The target is a YCII-related domain-containing protein from Alphaproteobacteria, or possibly one domain of it. Its binding site combines a helical surface with neighbouring strands and loops.

Target sequence: MADKRFMYIYHGGSDMRQPETDEARNAEMARWQSWMDGIRDHIADEGAPAGKSHTVSRDGVAHDGGPNPVFGYTLVNATDIDEAIAMAKDCPMVLDGGSIEVCEAMQM

The binder is a nanobody that starts as: QVQLVESGGGMVQPGGSLRLSCAASGFPFGESGMSWVRRAPGKGPEWVSTILPDPDDTSYADSVKGRFTISRDNAKNTLYLQMNSLKPEDTALYYCARNFFPGSPFALGHWGQGTQVTVSS

Folding the sequences together gives this model.
């Protein structure tokens, strides 16, 4: 079965904890590297951090980033949504109080 | 494509100074958080310093505070690390890295190839 493509849309909370010692900072960095290494073969596009978002609607443009601003994205390949969700669960952002919105980028 | 190229490493005596540079291309440098990371012989990676898109927003590992200064020139897409009062334990391969998120100093995306700093008598 061919892999499908999924979007990881990162929503970070402003209240994510900050490590207070060099040991804790290096441990946090190691958790990020471990997660990225674990999904490396699934990455279709490493993505980018997002700048401040703007919402365009029929009512105009809101420049405040909205109630759940996007902080970045990654595109991954997975066999199905369940695998894509499983890979997202271990991301340090999720464990530290942010979230990842996972949806299929349909290839028509 | 993202490219990060470090330079300015070398050999220096204890107490000496070096200035590292990182030339960045392929992404909006001025909107990115940027970090320095080092890897000493036989050790895992160690976070050194981060600068946010606002150049006054800087942070440092406890081991380098007061000795190292991170800075950026957004017009030249260049990241810097001024290293003063160098010690033998600062010997490492130093990497420039783009932060995965602007405000998260420990989630690092792309890394450069590194520049060697050796502090010895």
């Amino acid at each position: 079965m061919a892999d499908k493509r999924f979007m990881y849309i990162y929503h970070g909370g402003s209240d994510m904890r900050q490590p207070e010692t060099d040991e804790a900072r290096n441990a946090e960095m190691a958790r990020w590297q471990s997660w990225m290494d674990g999904i490396r073969d699934h990455i279709a596009d490493e993505g980018a951090p997002a700048g401040k978002s703007h919402t365009v609607s029929r009512d105009g443009v809101a420049h405040d980033g909205g109630p759940n601003p996007v902080f970045g994205y990654t595109l991954v390949n997975a066999t199905d949504i369940d695998e894509a969700i499983a890979m997202a669960k271990d991301c340090p952002m999720v464990l530290d109080g942010g979230s990842i919105e996972v949806c299929e980028a349909m290839q028509m | 494509q993202v490219q990060l190229v470090e330079s300015g490493g070398g050999m220096v005596q204890p107490g000496g100074s070096l200035r590292l540079s990182c030339a960045a291309s392929g992404f909006p440098f001025g909107e990115s958080g940027m970090s320095w990371v080092r890897r000493a012989p036989g050790k895992g990676p160690e976070w050194v310093s981060t600068i946010l898109p606002d150049p006054d927003d800087t942070s440092y590992a406890d081991s380098v505070k007061g000795r190292f200064t991170i800075s950026r020139d957004n017009a030249k897409n260049t990241l810097y690390l001024q290293m003063n009062s160098l010690k033998p334990e600062d010997t490492a391969l130093y990497y420039c890295a783009r932060n995965f998120f602007p405000g998260s100093p420990f989630a690092l995306g792309h890394w450069g190839q590194g520049t060697q700093v050796t502090v010895s008598s």

Every structure and binding effect described here is computed rather than measured. Numbering runs sequentially along each chain, without an antibody scheme.

At the outset, the binder's CDR3 loop sets F100 against target M36, F101 against Y10 and W32, and P102 against P49. Binder F106 lies across target P19, R25, E28 and M29, while A107 meets W32 and L108 meets M29. In the framework, V37 and W47 also cover target M29, D62 forms a salt bridge with target R25, and D62 and S63 make backbone hydrogen bonds with target D22. Each round changes the current lead, which is initially this starting design.

Problem: Does R98W+F101V+F106Q strengthen predicted binding to the target?

Solution: No, predicted binding gets weaker. The binder shifts, and its new W98 reaches target A48 and P49. However, V101 trades target Y10 and W32 for M16 and F71, Q106 keeps only target E28, and the D62 salt bridge breaks. The added tryptophan apparently cannot make up for two lost aromatic rings.

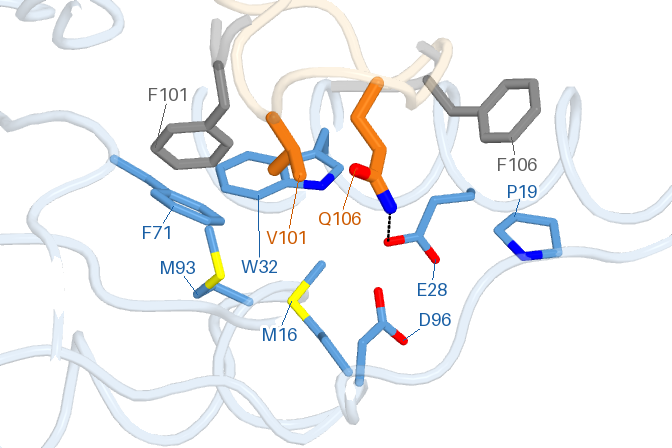
F106Q and F101V, with old side chains in gray, new ones in orange, and target residues including M16, E28, W32 and F71 in blue. These views use one predicted model apiece and draw its polar contacts as dashes; the text follows the consensus of the predictions, so the two can differ.

Problem: What impact does P28T+F106G+G109S have on modelled binding strength?

Solution: It decreases in the model. Without a side chain, G106 only grazes the target helix that phenylalanine covers. The pose moves and the D62 salt bridge goes, while binder T28 and S109 find no steady partner. Lost packing at 106 is the likeliest cause.

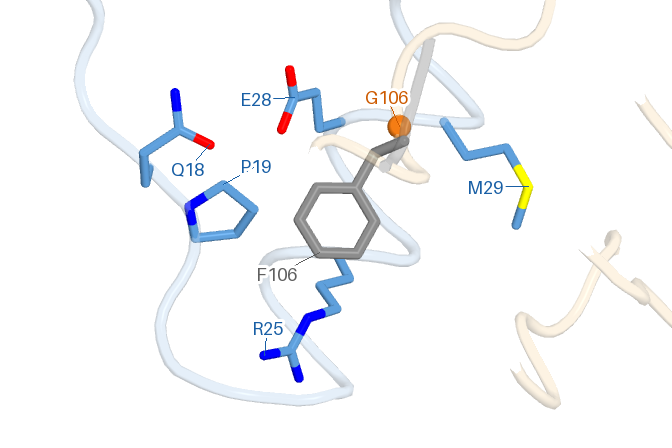
F106G beside target P19, R25, E28 and M29.

Problem: Is E31N+F100L+F106L expected to be deleterious to binding?

Solution: Yes, it is predicted to be deleterious. The contacts do not explain why. Binder L106 keeps the partners of F106, L100 holds target M36 and adds W32, and N31 brushes target P49. Binder R98 even gains a hydrogen bond to the backbone of target G47.

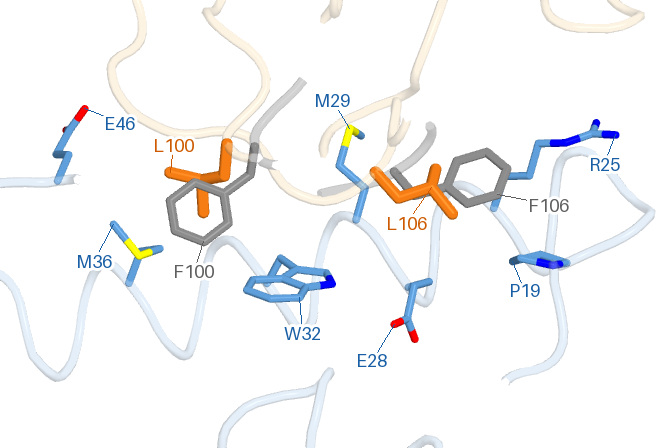
F106L and F100L with target P19, R25, E28, M29, W32 and M36.

Problem: Which better describes F100L+P102L+A107P in the model: a stronger binder than the current lead, or a weaker one?

Solution: A weaker predicted binder. In a shifted pose, L100 leaves target M36 and only skims the area around Y10, L102 loosens from target P49, and P107 lacks alanine's contact with target W32. Removing one proline and adding another may reshape the loop, since proline restricts the backbone.

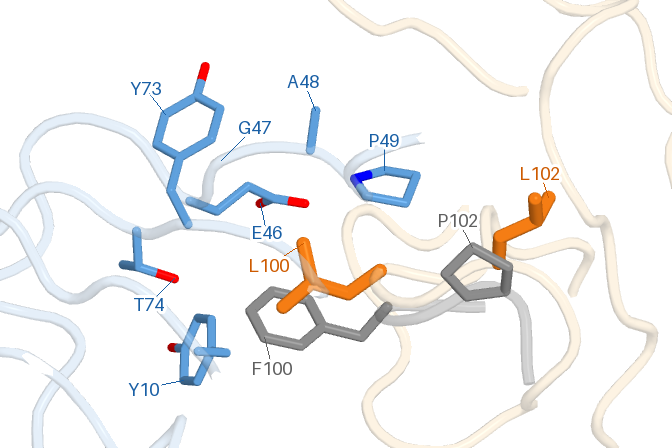
F100L and P102L near target Y10, A48 and P49.

Problem: Does F100V+F101Y+L108F retain, exceed or fall short of the current lead's computed binding?

Solution: Its computed binding falls far short. The original side chains rest on target M36, Y10, W32 and M29, but the variant cannot be placed reliably, so there are no new contacts to interpret.

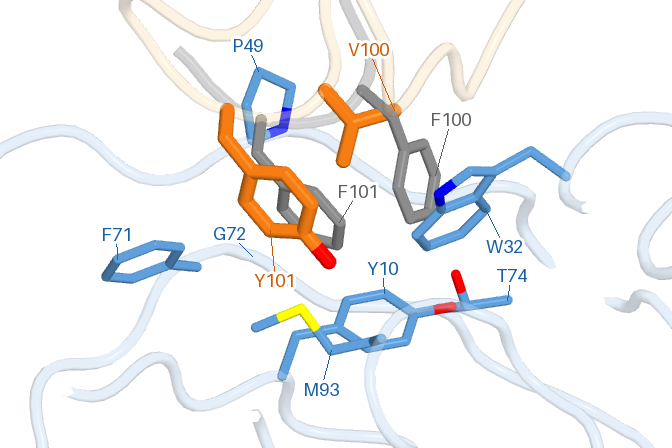
F101Y and F100V with target Y10, W32, P49 and F71.

Problem: Does F101E+P102S+F106Y strengthen modelled binding?

Solution: No, modelled binding gets much weaker. No trustworthy pose emerges. A charged glutamate would plausibly be ill suited to the place F101 occupies against target Y10 and W32, though the lost proline or the added hydroxyl at 106 could also matter.

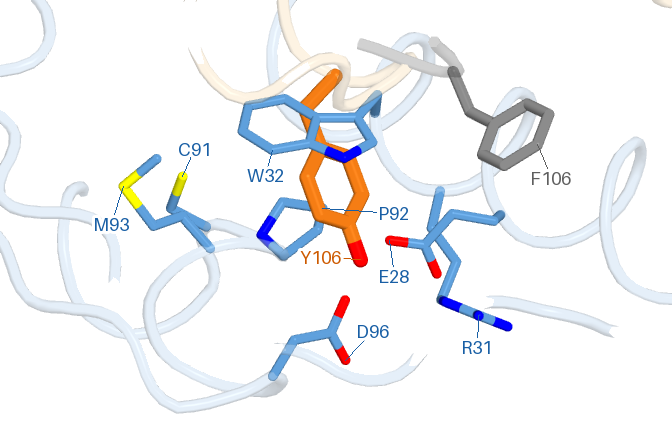
F106Y, overlaid on the current lead's pose, with target E28, R31, W32 and M93.

Problem: How does N99Y+F100Y+F106S affect predicted binding strength?

Solution: Predicted strength decreases sharply. Again the binder's position is too uncertain to read contacts from. A small polar serine probably cannot replace the broad packing of F106, but its effect is inseparable from those of the two tyrosines.

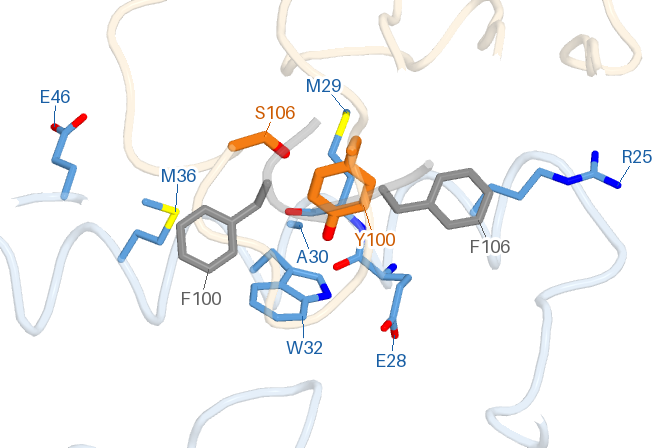
F100Y and F106S, overlaid on the current lead's pose, with target R25, M29, W32 and M36.

Problem: Is R98L+F101L+L108F deleterious to computed binding?

Solution: Yes, it is computed to be severely deleterious. Binder L98 gains target P49, and L101 keeps target W32 while exchanging Y10 for F71 and M93. F108 leaves target M29 for Y10 as the pose shifts, and the D62 salt bridge disappears. The bulkier residue at 108 may help unseat the binder.

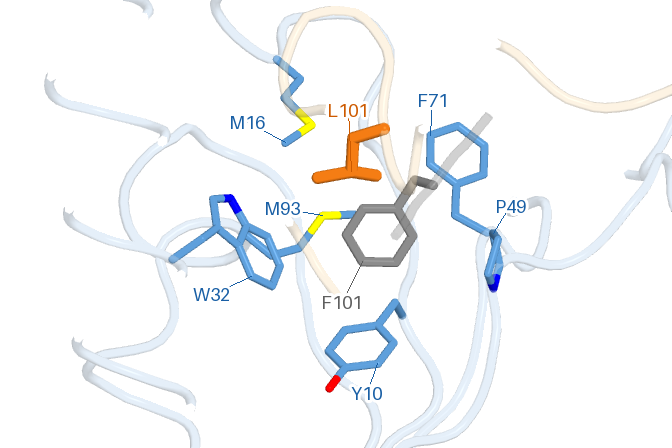
F101L among target Y10, W32, F71 and M93.

Problem: Is F100L+P102L+S104Y predicted to be a stronger binder than the current lead, or a weaker one?

Solution: A stronger predicted binder, and it becomes the current lead. Where S104 has no steady contact, Y104 lies against target M16, E28 and W32 and hydrogen-bonds to E28 and the R17 backbone. Tyrosine suits this mixed patch, offering both a ring and a hydroxyl. L102 stays on target P49, while L100 gives up M36 for light contacts around Y10 and A48. Both leucines also appear in the losing round with A107P, which suggests that gaining Y104, keeping A107, or both make the difference.

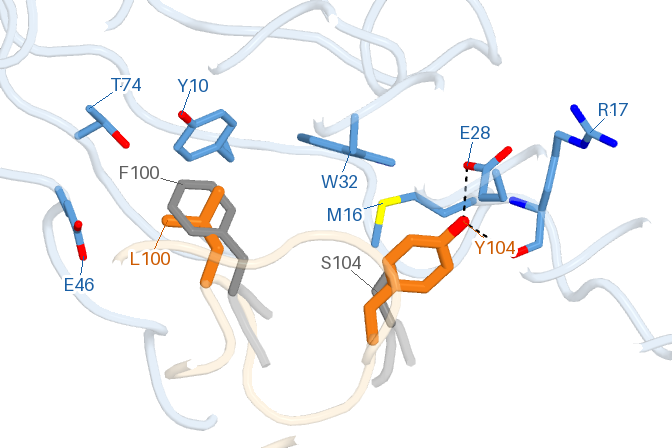
F100L and S104Y with target Y10, M16, R17, E28 and W32.

Problem: Does A107I+L108D retain, exceed or fall short of the current lead's modelled binding?

Solution: It falls far short in the model. I107 makes only glancing contact with target W32, where alanine fits, and D108 loses target M29. The framework also loses the D62 salt bridge and the S63 hydrogen bond. A charge in place of nonpolar packing is a likely liability, and isoleucine may be too large.

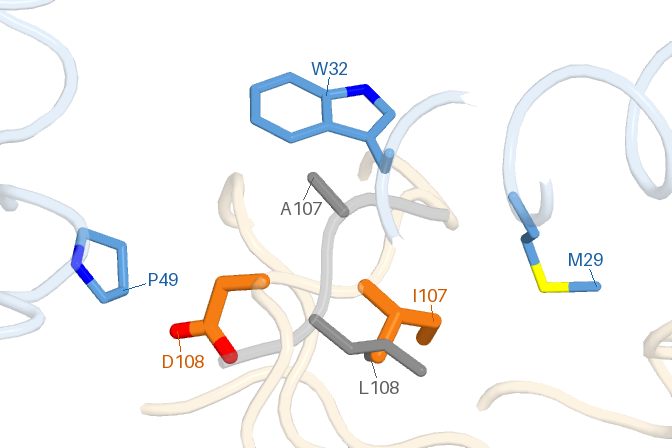
L108D and A107I near target M29, W32 and P49.

Problem: Does F29I+L108V+G109S strengthen computed binding?

Solution: Yes, computed binding strengthens, and all three changes carry forward. V108 touches target M29 more lightly than leucine does, S109 settles against target E46, and binder I29 stays out of the interface. Binder R39 gains a hydrogen bond to target Q33, P45 reaches A30, and L100 closes onto Y10, although R98 and Y104 lose their bonds to the target backbone. A smaller, still nonpolar residue at 108 may let the framework sit closer.

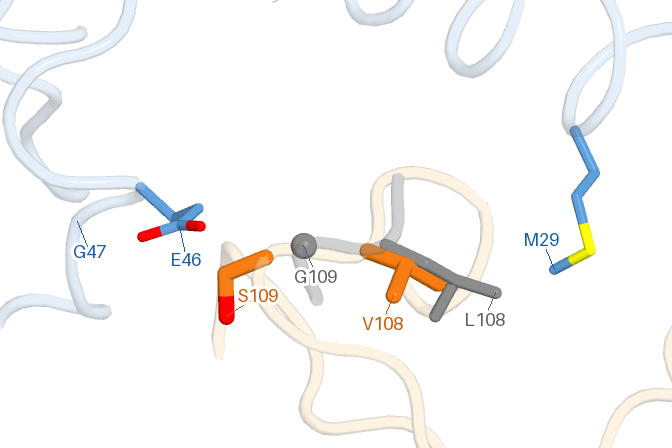
L108V and G109S beside target M29, E46 and G47.

Problem: What is the impact of L100V+Y104L+H110L on expected binding strength?

Solution: Expected strength drops steeply. In the current lead these positions engage target Y10, the patch around E28, and target E46, respectively. The variant yields no dependable pose, so blaming the lost ring and hydroxyl of Y104 is only a reasonable guess.

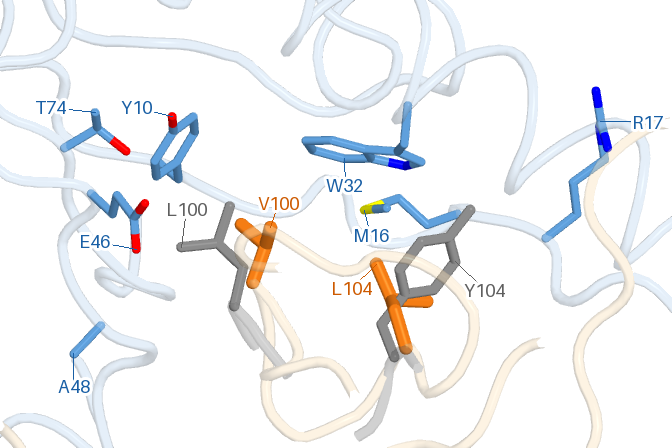
Y104L and L100V with target Y10, M16, W32 and E46.

Problem: Is L102P+F106G deleterious to predicted binding?

Solution: Yes, the predicted harm is large. P102 lets go of target P49, and G106 loses P19 and R25 while scarcely reaching E28 and M29. The D62 salt bridge and S63 hydrogen bond vanish too. Since the starting design accommodates proline at 102, the missing ring at 106 is the stronger suspect.

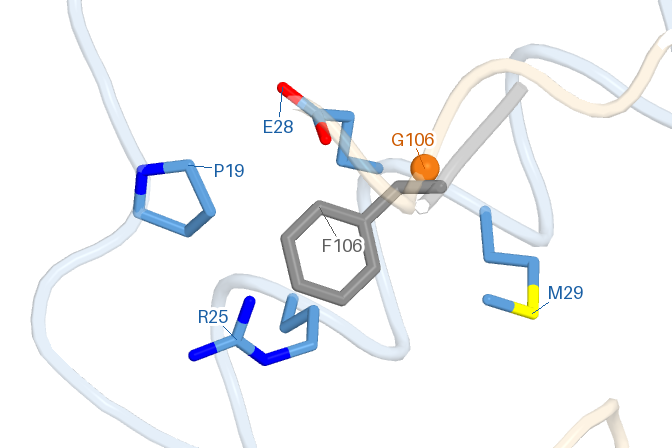
F106G with target P19, R25, E28 and M29.

Problem: Which better describes P28D+L52E in the model: a stronger binder than the current lead, or a weaker one?

Solution: A stronger binder in the model, so it takes over as the current lead. Neither position touches the target steadily, before or after. Binder Y104 gains a hydrogen bond to target W32, which hints at an indirect effect on the loop, but the contacts do not show how these acidic residues help.

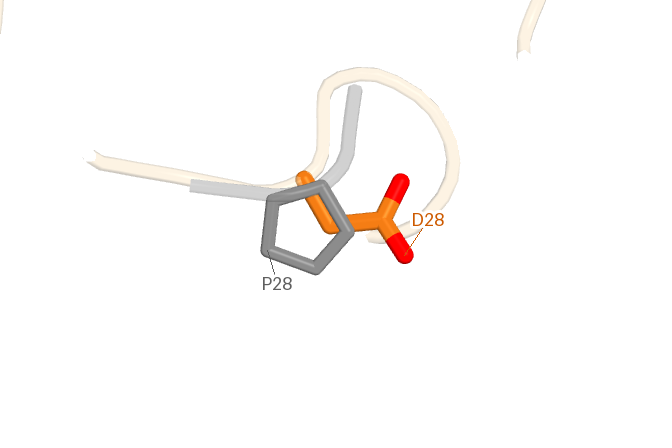
P28D, with no target residue near enough to draw.

Problem: Does F106M+S109M retain, exceed or fall short of the current lead's predicted binding?

Solution: Its predicted binding falls short. M106 keeps the partners of F106, and M109 adds target G47 to E46. Binder H110 and W111 gain contacts, but L100 loses its packing on target G47 and Y104 its packing on E28. As with leucine earlier, a side chain at 106 may reach the same neighbours without fitting as well as a flat, rigid ring.

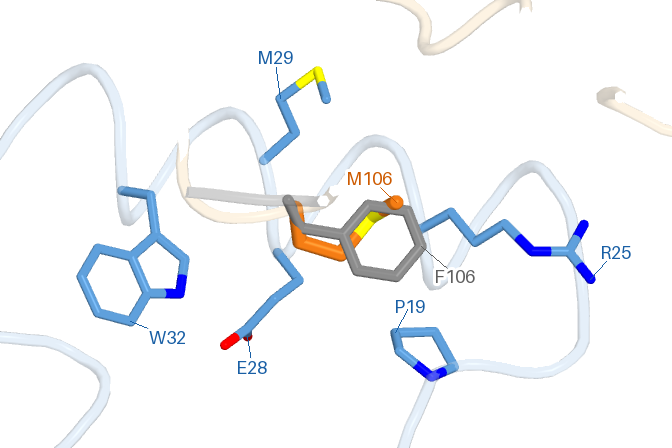
F106M among target P19, R25, E28, M29 and W32.

Problem: Does L102V+Y104L+F106G strengthen modelled binding?

Solution: No, modelled binding gets far weaker. V102 still meets target P49, but L104 gives up the tyrosine's packing and hydrogen bonds for target F71 alone, and G106 merely brushes M29 and W32. Binder D62, S63 and S109 also lose interactions. Removing both rings probably leaves the loop with too little hold on the helix.

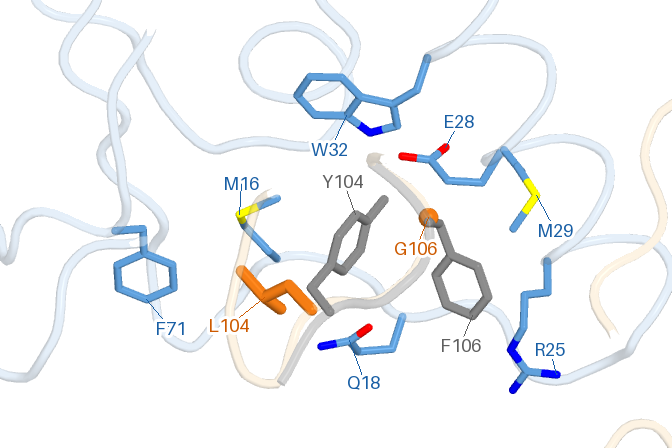
Y104L and F106G with target M16, E28, M29, W32 and F71.

The best design overall carries P28D+F29I+L52E+F100L+P102L+S104Y+L108V+G109S. It is predicted to bind far better than the start, with a confidently modelled interface.

Final sequence: QVQLVESGGGMVQPGGSLRLSCAASGFDIGESGMSWVRRAPGKGPEWVSTIEPDPDDTSYADSVKGRFTISRDNAKNTLYLQMNSLKPEDTALYYCARNLFLGYPFAVSHWGQGTQVTVSS

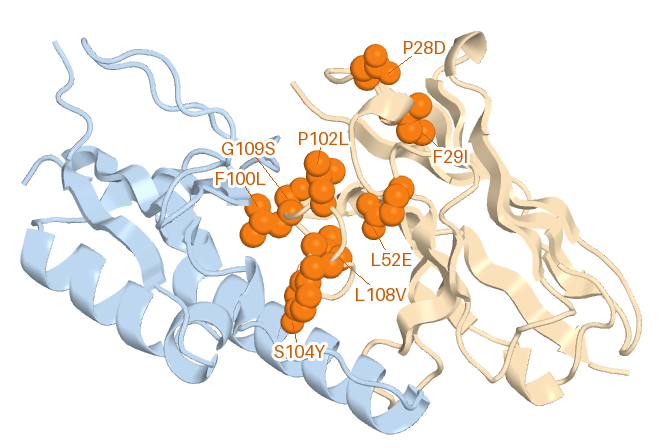
The whole final complex, with the target pale blue, the binder pale orange, and side chains that differ from the start as orange spheres.

For this target, the predictions favor three aromatic residues in CDR3: F101 against target Y10, W32, F71 and M93; Y104 against M16, with hydrogen bonds to E28 and W32; and F106 across P19, R25, E28 and M29. Every variant that replaces one of them fares worse, although none is changed alone. Around them, the favored binder has leucines at 100 and 102 for target Y10 and the G47 to P49 loop, a small alanine at 107 against W32, a modest nonpolar residue at 108, and S109 and H110 beside target E46.

The predictions also favor keeping the framework seated, with V37, P45 and W47 around target M29, R39 bonded to target Q33, and D62 paired with target R25. They argue against shrinking the aromatic residues, placing an acidic side chain at 101 or 108, and putting larger residues such as isoleucine at 107 or phenylalanine at 108.